Q: What is the target?

A: A bacterial hydrolase, or possibly one domain of it. The binder is a nanobody.

Q: The target sequence is: MSPRLDPERAALVVVDVQEGFRKAIPDFGAVAAATATLIRGAEALDVPVIVTEQYPKGLGPTASEVAERLPDGVEPIAKTVFSAASADGFALGGREQAIVCGIETHVCVNQTVLELLDSGIEVHVVADAVGSRSEANRQLGLAKAERAGAWITSVETALFELLGEAGTERFKAVQRLVLEYAP

The starting nanobody is: DVQLVESGGGLVQPGGSLRLSCAYSGSDYGILIMDWYRQAPGKERELVAGIEDIPFVGADSTNYADSVKGRFTISRDSAKNTVYLQMNSLKPEDTAVYYCNAKNDFFYFDFEYWGQGTQVTVSS

Computed backbone of the complex, before any changes:
């Protein structure tokens, strides 16, 4: 099994990047910016995007930085279960690779990763696009995901893997996104 | 942050009616509990009526102080970001400043906001 992301096999799963977390997550702005970059890259590469919201009446809508970048027709899926994969309406559309980002690394992200792995999906967790209220819990969520068989990646790593080659129009689009994101 | 603005207070005769409004802005998400409190001169602020989103159910629950049951009705119009207190059969004992209160104590939050208050005076 090659761990290389393939734009024909991958889907981006954005877990619960909601306004209600903004003051509770120390690096919320960075997680939101990374997520927005992933969404723009996914769109440029024709990778489908799935977005969930944990009880949005209580935690608010998807953060504005992320919501403004959603492809036309993509609506967040409201859920009360922790795993996005168990949410009503969640579907990877036959895609075999999941690129996972969001909040919290050790809660909803963790359970989404574990459930997708149990379903036979290849999972890549984007370390610079996940957040938790504490760094200790973020690190534990990442470590648990890796031990369970997920690949740990970054925004730049994931986008260049999906792209695969230089010198195309898609390469120029992705390169611009990466340069703009570069914190 | 949430801002709450009460209106609809005033002077009314015993047996009369008033409808208080609490308009909220800044955000309508994350507000799960909306309460009306009142404070009469020299007394502690007391809960009058509350309306609460029951988490994960999608329905509202209401509650009332015993002294106002059957006379007051709390309601919410989410489309207008407004909570109402319909006060019927008003008595001199209902004279107070009425305050709107908004809360979220869901999981990671514990916030509470208060309005500035609106005076209700029941006298002939």
């Amino acid at each position: 099994m090659s761990p290389r992301l393939d734009p024909e096999r991958a889907a981006l799963v954005v877990v619960d990047v909601q306004e209600g977390f903004r003051k509770a997550i120390p690096d919320f702005g960075a997680v939101a910016a990374a997520t927005a970059t992933l969404i723009r890259g996914a769109e440029a590469l024709d990778v489908p995007v799935i977005v969930t919201e944990q009880y949005p009446k209580g935690l608010g809508p998807t953060a504005s930085e992320v919501a403004e970048r959603l492809p036309d027709g993509v609506e967040p899926i409201a859920k009360t279960v922790f795993s996005a994969a168990s949410a009503d309406g969640f579907a990877l559309g036959g895609r075999e690779q999941a690129i996972v980002c969001g909040i919290e690394t050790h809660v909803c992200v963790n359970q989404t990763v574990l459930e997708l792995l149990d379903s036979g999906i290849e999972v890549h967790v984007v370390a610079d696009a996940v957040g938790s209220r504490s760094e200790a819990n973020r690190q534990l969520g990442l470590a648990k995901a890796e031990r369970a068989g997920a690949w740990i990646t970054s925004v730049e790593t994931a986008l260049f893997e999906l792209l695969g080659e230089a010198g195309t129009e898609r390469f120029k689009a992705v390169q611009r996104l990466v340069l703009e994101y570069a914190p | 942050d949430v801002q709450l603005v009460e209106s609809g207070g005033g002077l009314v005769q015993p047996g009369g009616s008033l409808r208080l409004s609490c308009a909220y802005s800044g955000s309508d998400y994350g507000i799960l509990i909306m309460d009306w409190y009142r404070q009469a001169p020299g007394k502690e602020r007391e809960l009058v009526a509350g309306i609460e989103d029951i988490p994960f159910v999608g329905a509202d629950s209401t509650n009332y102080a015993d002294s106002v049951k059957g006379r007051f009705t709390i309601s919410r119009d989410s489309a207008k970001n407004t909570v109402y207190l319909q006060m019927n059969s008003l008595k001199p004992e209902d004279t107070a400043v009425y305050y709107c209160n908004a809360k979220n104590d869901f999981f990671y939050f514990d916030f509470e906001y208060w309005g500035q208050g609106t005076q209700v005076t029941v006298s002939s």

Where does it sit?

A: On a patch formed by the target's Y55 and K57 to P61, flanked by E19 to F21, T80 and R133. Each chain is numbered sequentially, without an antibody scheme. All structures and outcomes here are computed, and none has been tested experimentally.

Q: What does the binder edit F56L do in CDR2?

A: F56 rests on target Y55 and T80, with a backbone hydrogen bond to Y55. The variant is predicted to bind better and becomes the best design so far. L56 loses that bond but adds target A78 and K79, so a smaller hydrophobic side chain may fit this strand more closely.

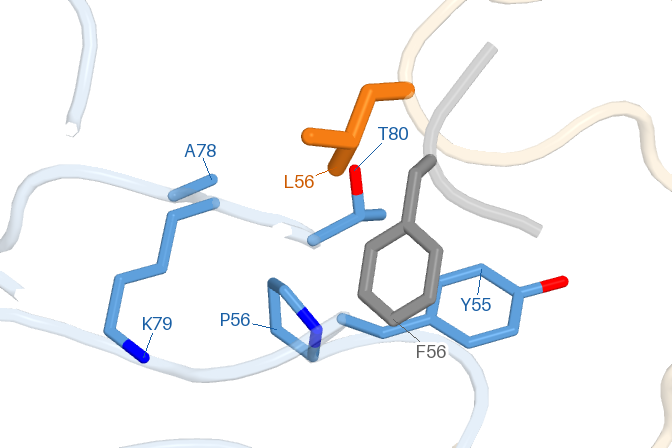
F56L near target Y55, A78, K79 and T80, with the old side chain gray, the new one orange and target residues blue. Each close-up shows one of several predicted models, with close polar atoms joined by dashes; some don't hold up in repeat predictions, and the text doesn't count them.

Q: What about N104S in CDR3?

A: N104 hydrogen-bonds to the backbone of target G58. The ranking hardly moves, so N104 stays. Serine makes no lasting contact, while binder Y108 gains a hydrogen bond to target E104. The original bond may be dispensable, or its loss offset.

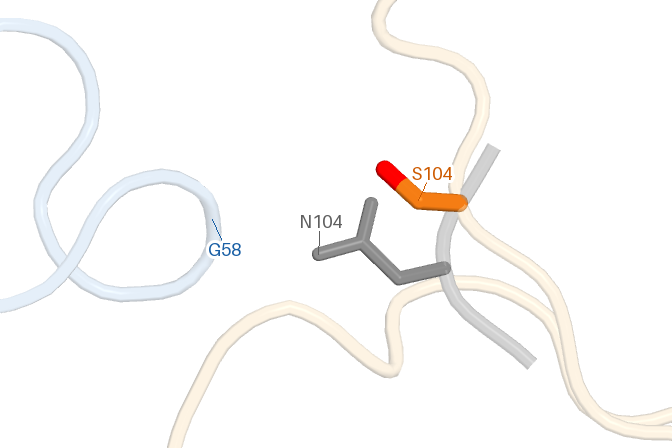
N104S beside target G58.

Q: And Y29H in CDR1?

A: Y29 lies across target E19, G20, L59, G60 and P61. The edit is strongly disfavored by the calculation, which finds no reliable placement for the binder. Histidine is probably too small and polar to cover this surface.

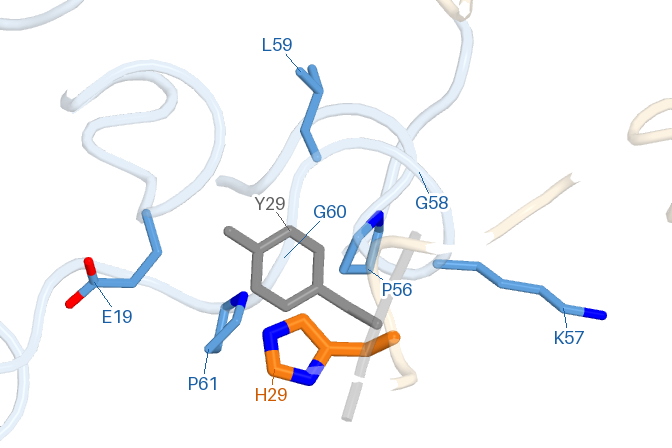
Y29H with target E19 and P56 to P61.

Q: How does F106I fare in CDR3?

A: F106 touches target Y55 and L59. The variant ranks about level and is not kept. Isoleucine retains those contacts and adds target G58, suggesting that an aromatic ring is optional here.

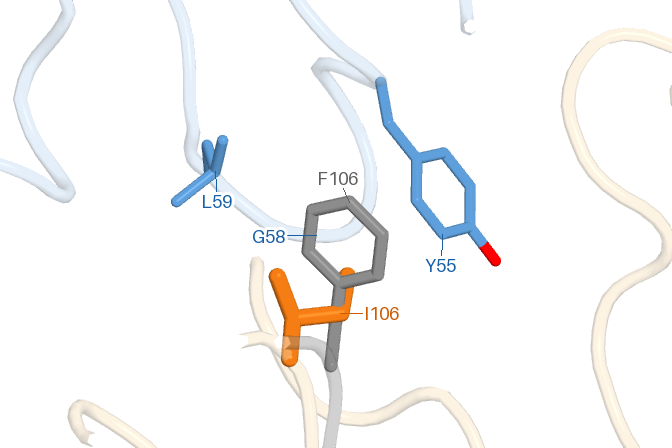
F106I near target Y55, G58 and L59.

Q: What happens with P55F in CDR2?

A: The binder's P55 leans on the target's Y55. The modelled interface deteriorates sharply, leaving no dependable pose. Phenylalanine may be too bulky, or the loop may need proline's rigidity.

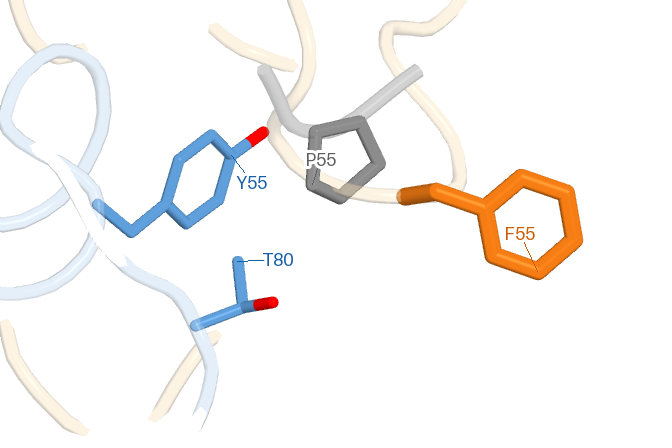
P55F near target Y55 and T80.

Q: And F109Y in CDR3?

A: F109 meets target G20 and L59. Predicted binding is essentially unchanged, so F109 stays. Tyrosine keeps G20 but leaves L59, and its hydroxyl finds no hydrogen-bond partner on the target.

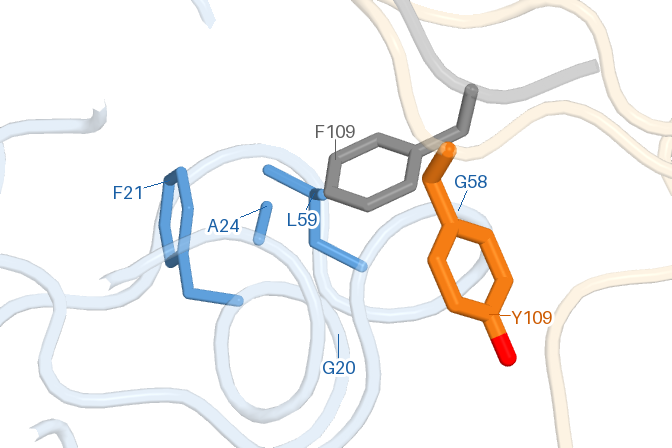
F109Y among target G20, F21, A24, G58 and L59.

Q: What about G30H+L56V, in CDR1 and CDR2?

A: G30 forms a backbone-to-backbone hydrogen bond with target K57, and L56 touches target Y55 and A78 to T80. The pair ranks far lower, with no credible pose. Histidine might obstruct the backbone approach, or valine might be too short; their effects cannot be separated.

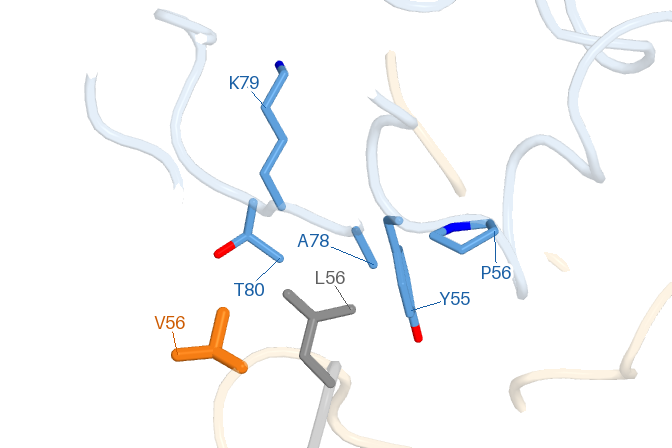
The L56V edit near target Y55, A78, K79 and T80.

Q: And I31D+L32Y in CDR1?

A: I31 only grazes target K57, while L32 nestles against target Y55, K57 and G58. This variant is predicted to bind much worse and cannot be placed with confidence. The new charge or the larger ring could be responsible.

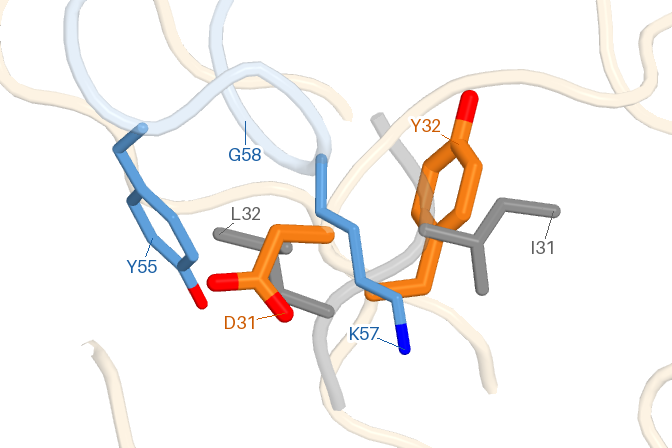
I31D+L32Y near target Y55, K57 and G58.

Q: How does Y29W+Y108F fare?

A: Y29 covers target E19, G20 and L59 to P61, and Y108 in CDR3 touches target F21, A24 and R133. The pair is favored by the calculation, and both edits carry forward. The old contacts remain, W29 adds target G58, and F108 adds target L59. Broader nonpolar coverage plausibly helps, though neither edit can be credited alone.

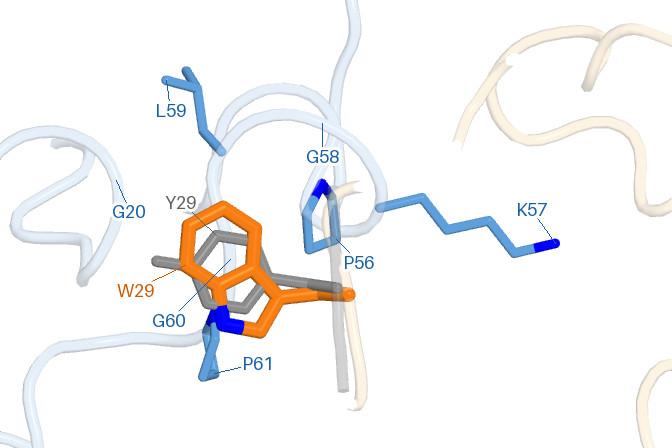
The Y29W edit over target G20 and P56 to P61.

Q: What does F106V do?

A: F106 now contacts target Y55, G58 and L59. The calculation shows no real preference, so F106 stays. Valine gives up G58 but holds the others, again suggesting that a smaller hydrophobic residue suffices.

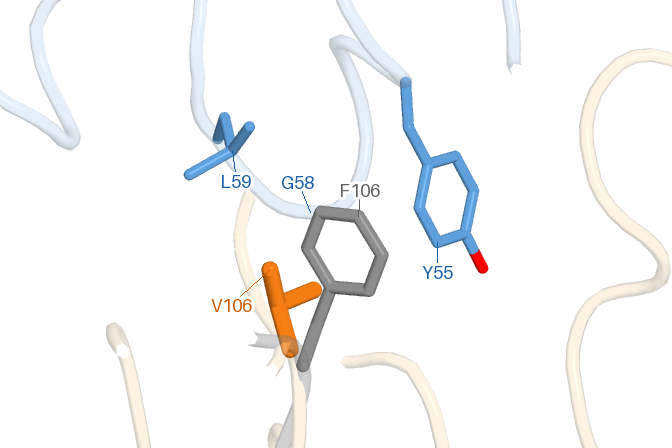
F106V beside target Y55, G58 and L59.

Q: And L32N?

A: L32 sits against target Y55, K57 and G58. The edit is predicted to diminish binding greatly, and no convincing pose emerges. Asparagine is similar in size but polar, so it probably suits the tyrosine ring and lysine's hydrocarbon stem poorly.

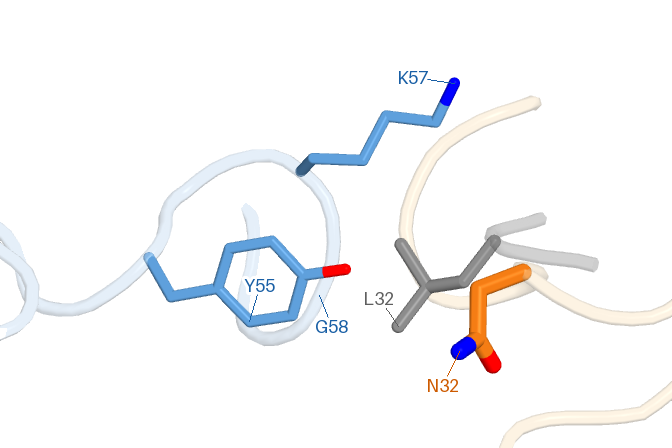
L32N near target Y55, K57 and G58.

Q: What about D53S in CDR2?

A: D53 hydrogen-bonds to target Y55 and forms a salt bridge with target K57. The variant ranks lower. Serine still touches K57 but makes neither polar interaction, which likely explains the drop.

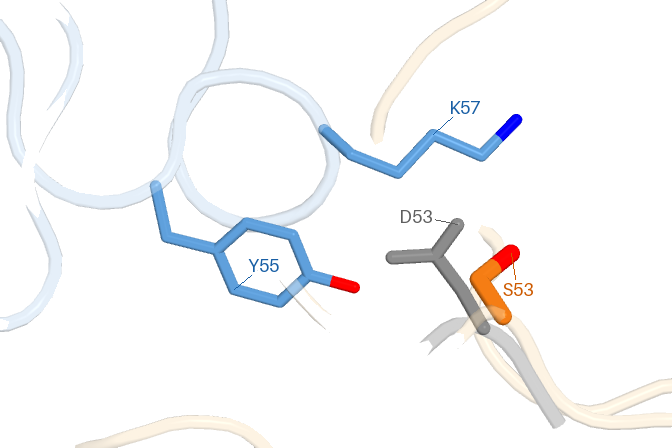
D53S beside target Y55 and K57.

Q: What happens with W29N?

A: W29 spans target E19, G20 and G58 to P61. The variant is strongly disfavored by the calculation and has no trustworthy pose. Target glycines leave backbone exposed for a flat ring to lie on, and a small amide probably cannot replace that ring.

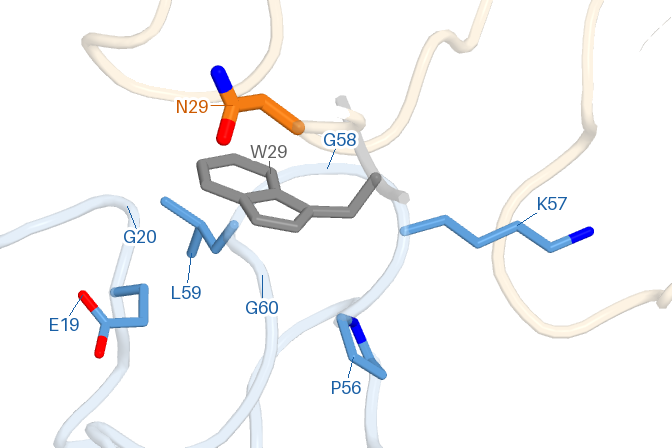
W29N with target E19, G20 and P56 to G60.

Q: And W29E?

A: This replaces the same ring, over target E19, G20 and G58 to P61. Predicted binding is far worse, again without a reliable pose. Besides losing coverage, glutamate may be repelled by target E19.

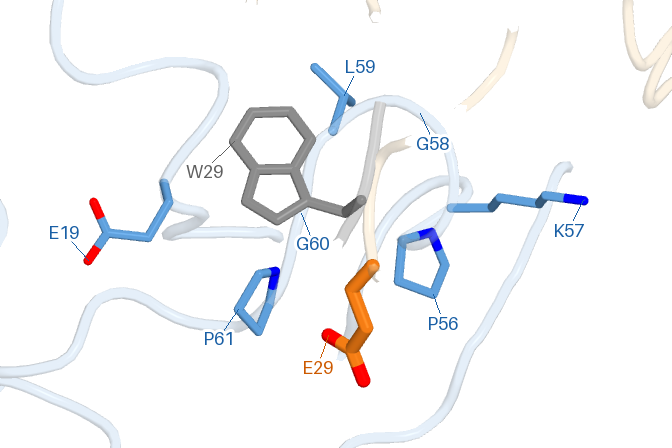
W29E with target E19 and P56 to P61.

Q: How does G30D fare?

A: G30 makes the backbone hydrogen bond to target K57. The modelled interface deteriorates severely, and the pose becomes uncertain. Although aspartate could pair with lysine, this close approach may require glycine's small size or flexibility, which would also fit the G30H+L56V result.

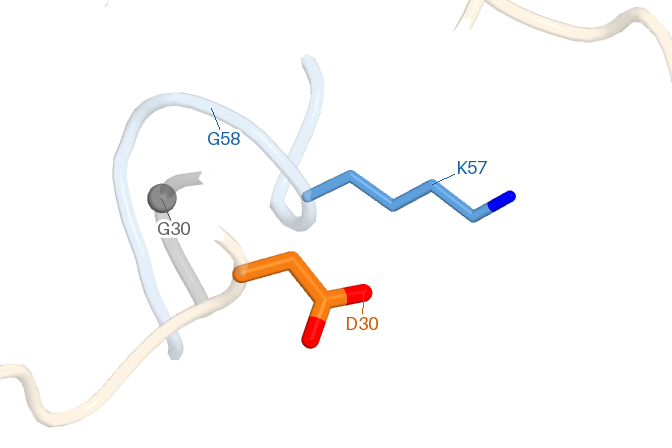
G30D beside target K57 and G58.

Q: What about L32T+L56Y?

A: L32 touches target Y55, K57 and G58, and L56 touches target Y55 and A78 to T80. The pair is predicted to bind worse. T32 keeps only Y55 and the binder's Y56 only T80, while binder W29 and F106 lose target G58. Packing thins at both edited positions, so either could be responsible.

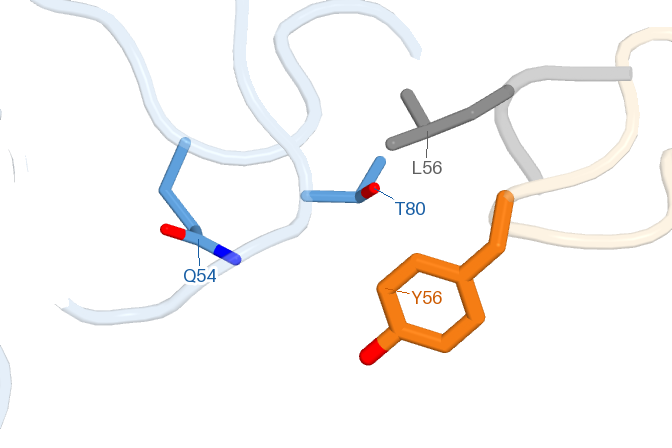
The L56Y edit near target Q54 and T80.

Q: And L32I?

A: L32 again starts against target Y55, K57 and G58. The edit is predicted to boost binding and joins the best design so far. Isoleucine keeps Y55 and K57 but drops G58, so the contacts do not explain the gain. Its branching may steady the loop while preserving hydrophobic bulk.

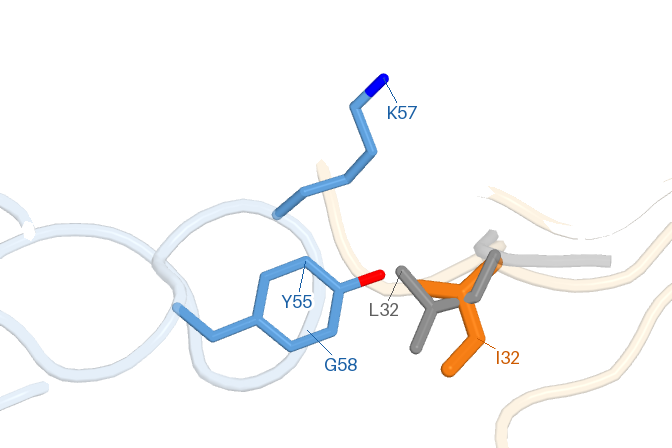
L32I near target Y55, K57 and G58.

Q: What does F106V+F107I do in CDR3?

A: F106 rests on target Y55 and L59, and F107 on target F21 and R133. The modelled interface improves, and both edits are kept. V106 touches target Y55 and G58, I107 moves to target G20, and binder F109 shifts from G20 to target K23. Binder R76, in the framework, no longer sits close to the like-charged target K57. Smaller side chains may let the loop settle better. F106V alone was neutral in an earlier design, which points to F107I or the combination.

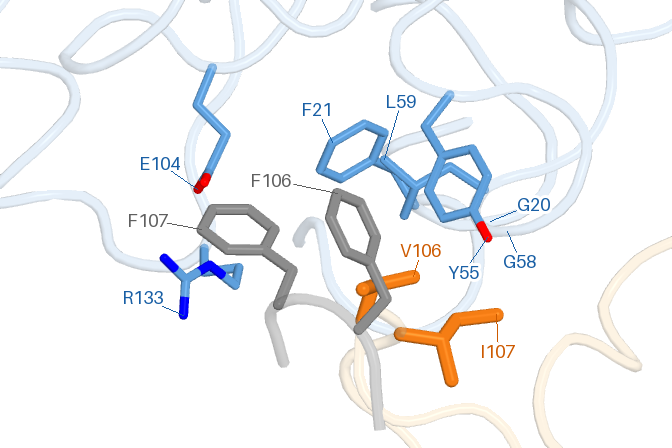
F106V+F107I among target G20, F21, Y55, G58, L59 and R133.

Q: Which design is best overall?

A: This last variant, carrying Y29W+L32I+F56L+F106V+F107I+Y108F. It ranks far higher than the start, with a confidently predicted interface.

Its sequence is: DVQLVESGGGLVQPGGSLRLSCAYSGSDWGIIIMDWYRQAPGKERELVAGIEDIPLVGADSTNYADSVKGRFTISRDSAKNTVYLQMNSLKPEDTAVYYCNAKNDVIFFDFEYWGQGTQVTVSS

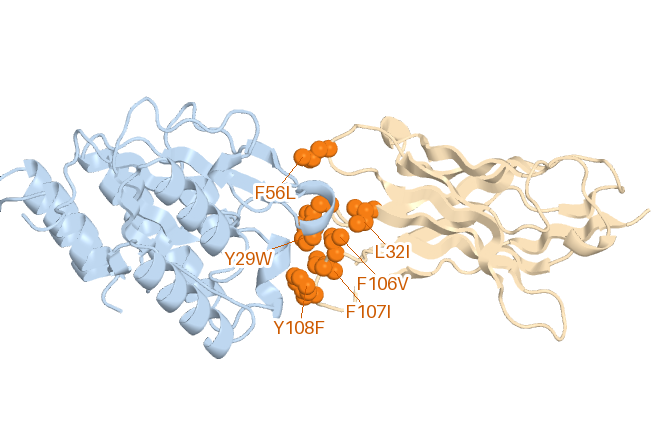
The final complex, with the target pale blue, the binder pale orange and side chains that differ from the start as orange spheres.

Q: What does this target want from a binder?

A: The predictions favor close, largely hydrophobic coverage of the target's Y55 to P61 stretch. In the binder, that means a large aromatic ring at 29, glycine at 30 for the backbone bond to target K57, and isoleucine or, less so, leucine at 32. They favor aspartate at 53 to engage target Y55 and K57, proline at 55, and leucine at 56 against target A78 to T80.

CDR3 appears more forgiving. Position 106 accepts several hydrophobic side chains, 104 tolerates serine and 109 tyrosine, while the best design sets I107 and F108 against target G20, F21 and R133.

The predictions argue against smaller polar or charged residues at 29, polar ones at 32, replacing G30, removing the charge at 53, and aromatic bulk at 55 or 56.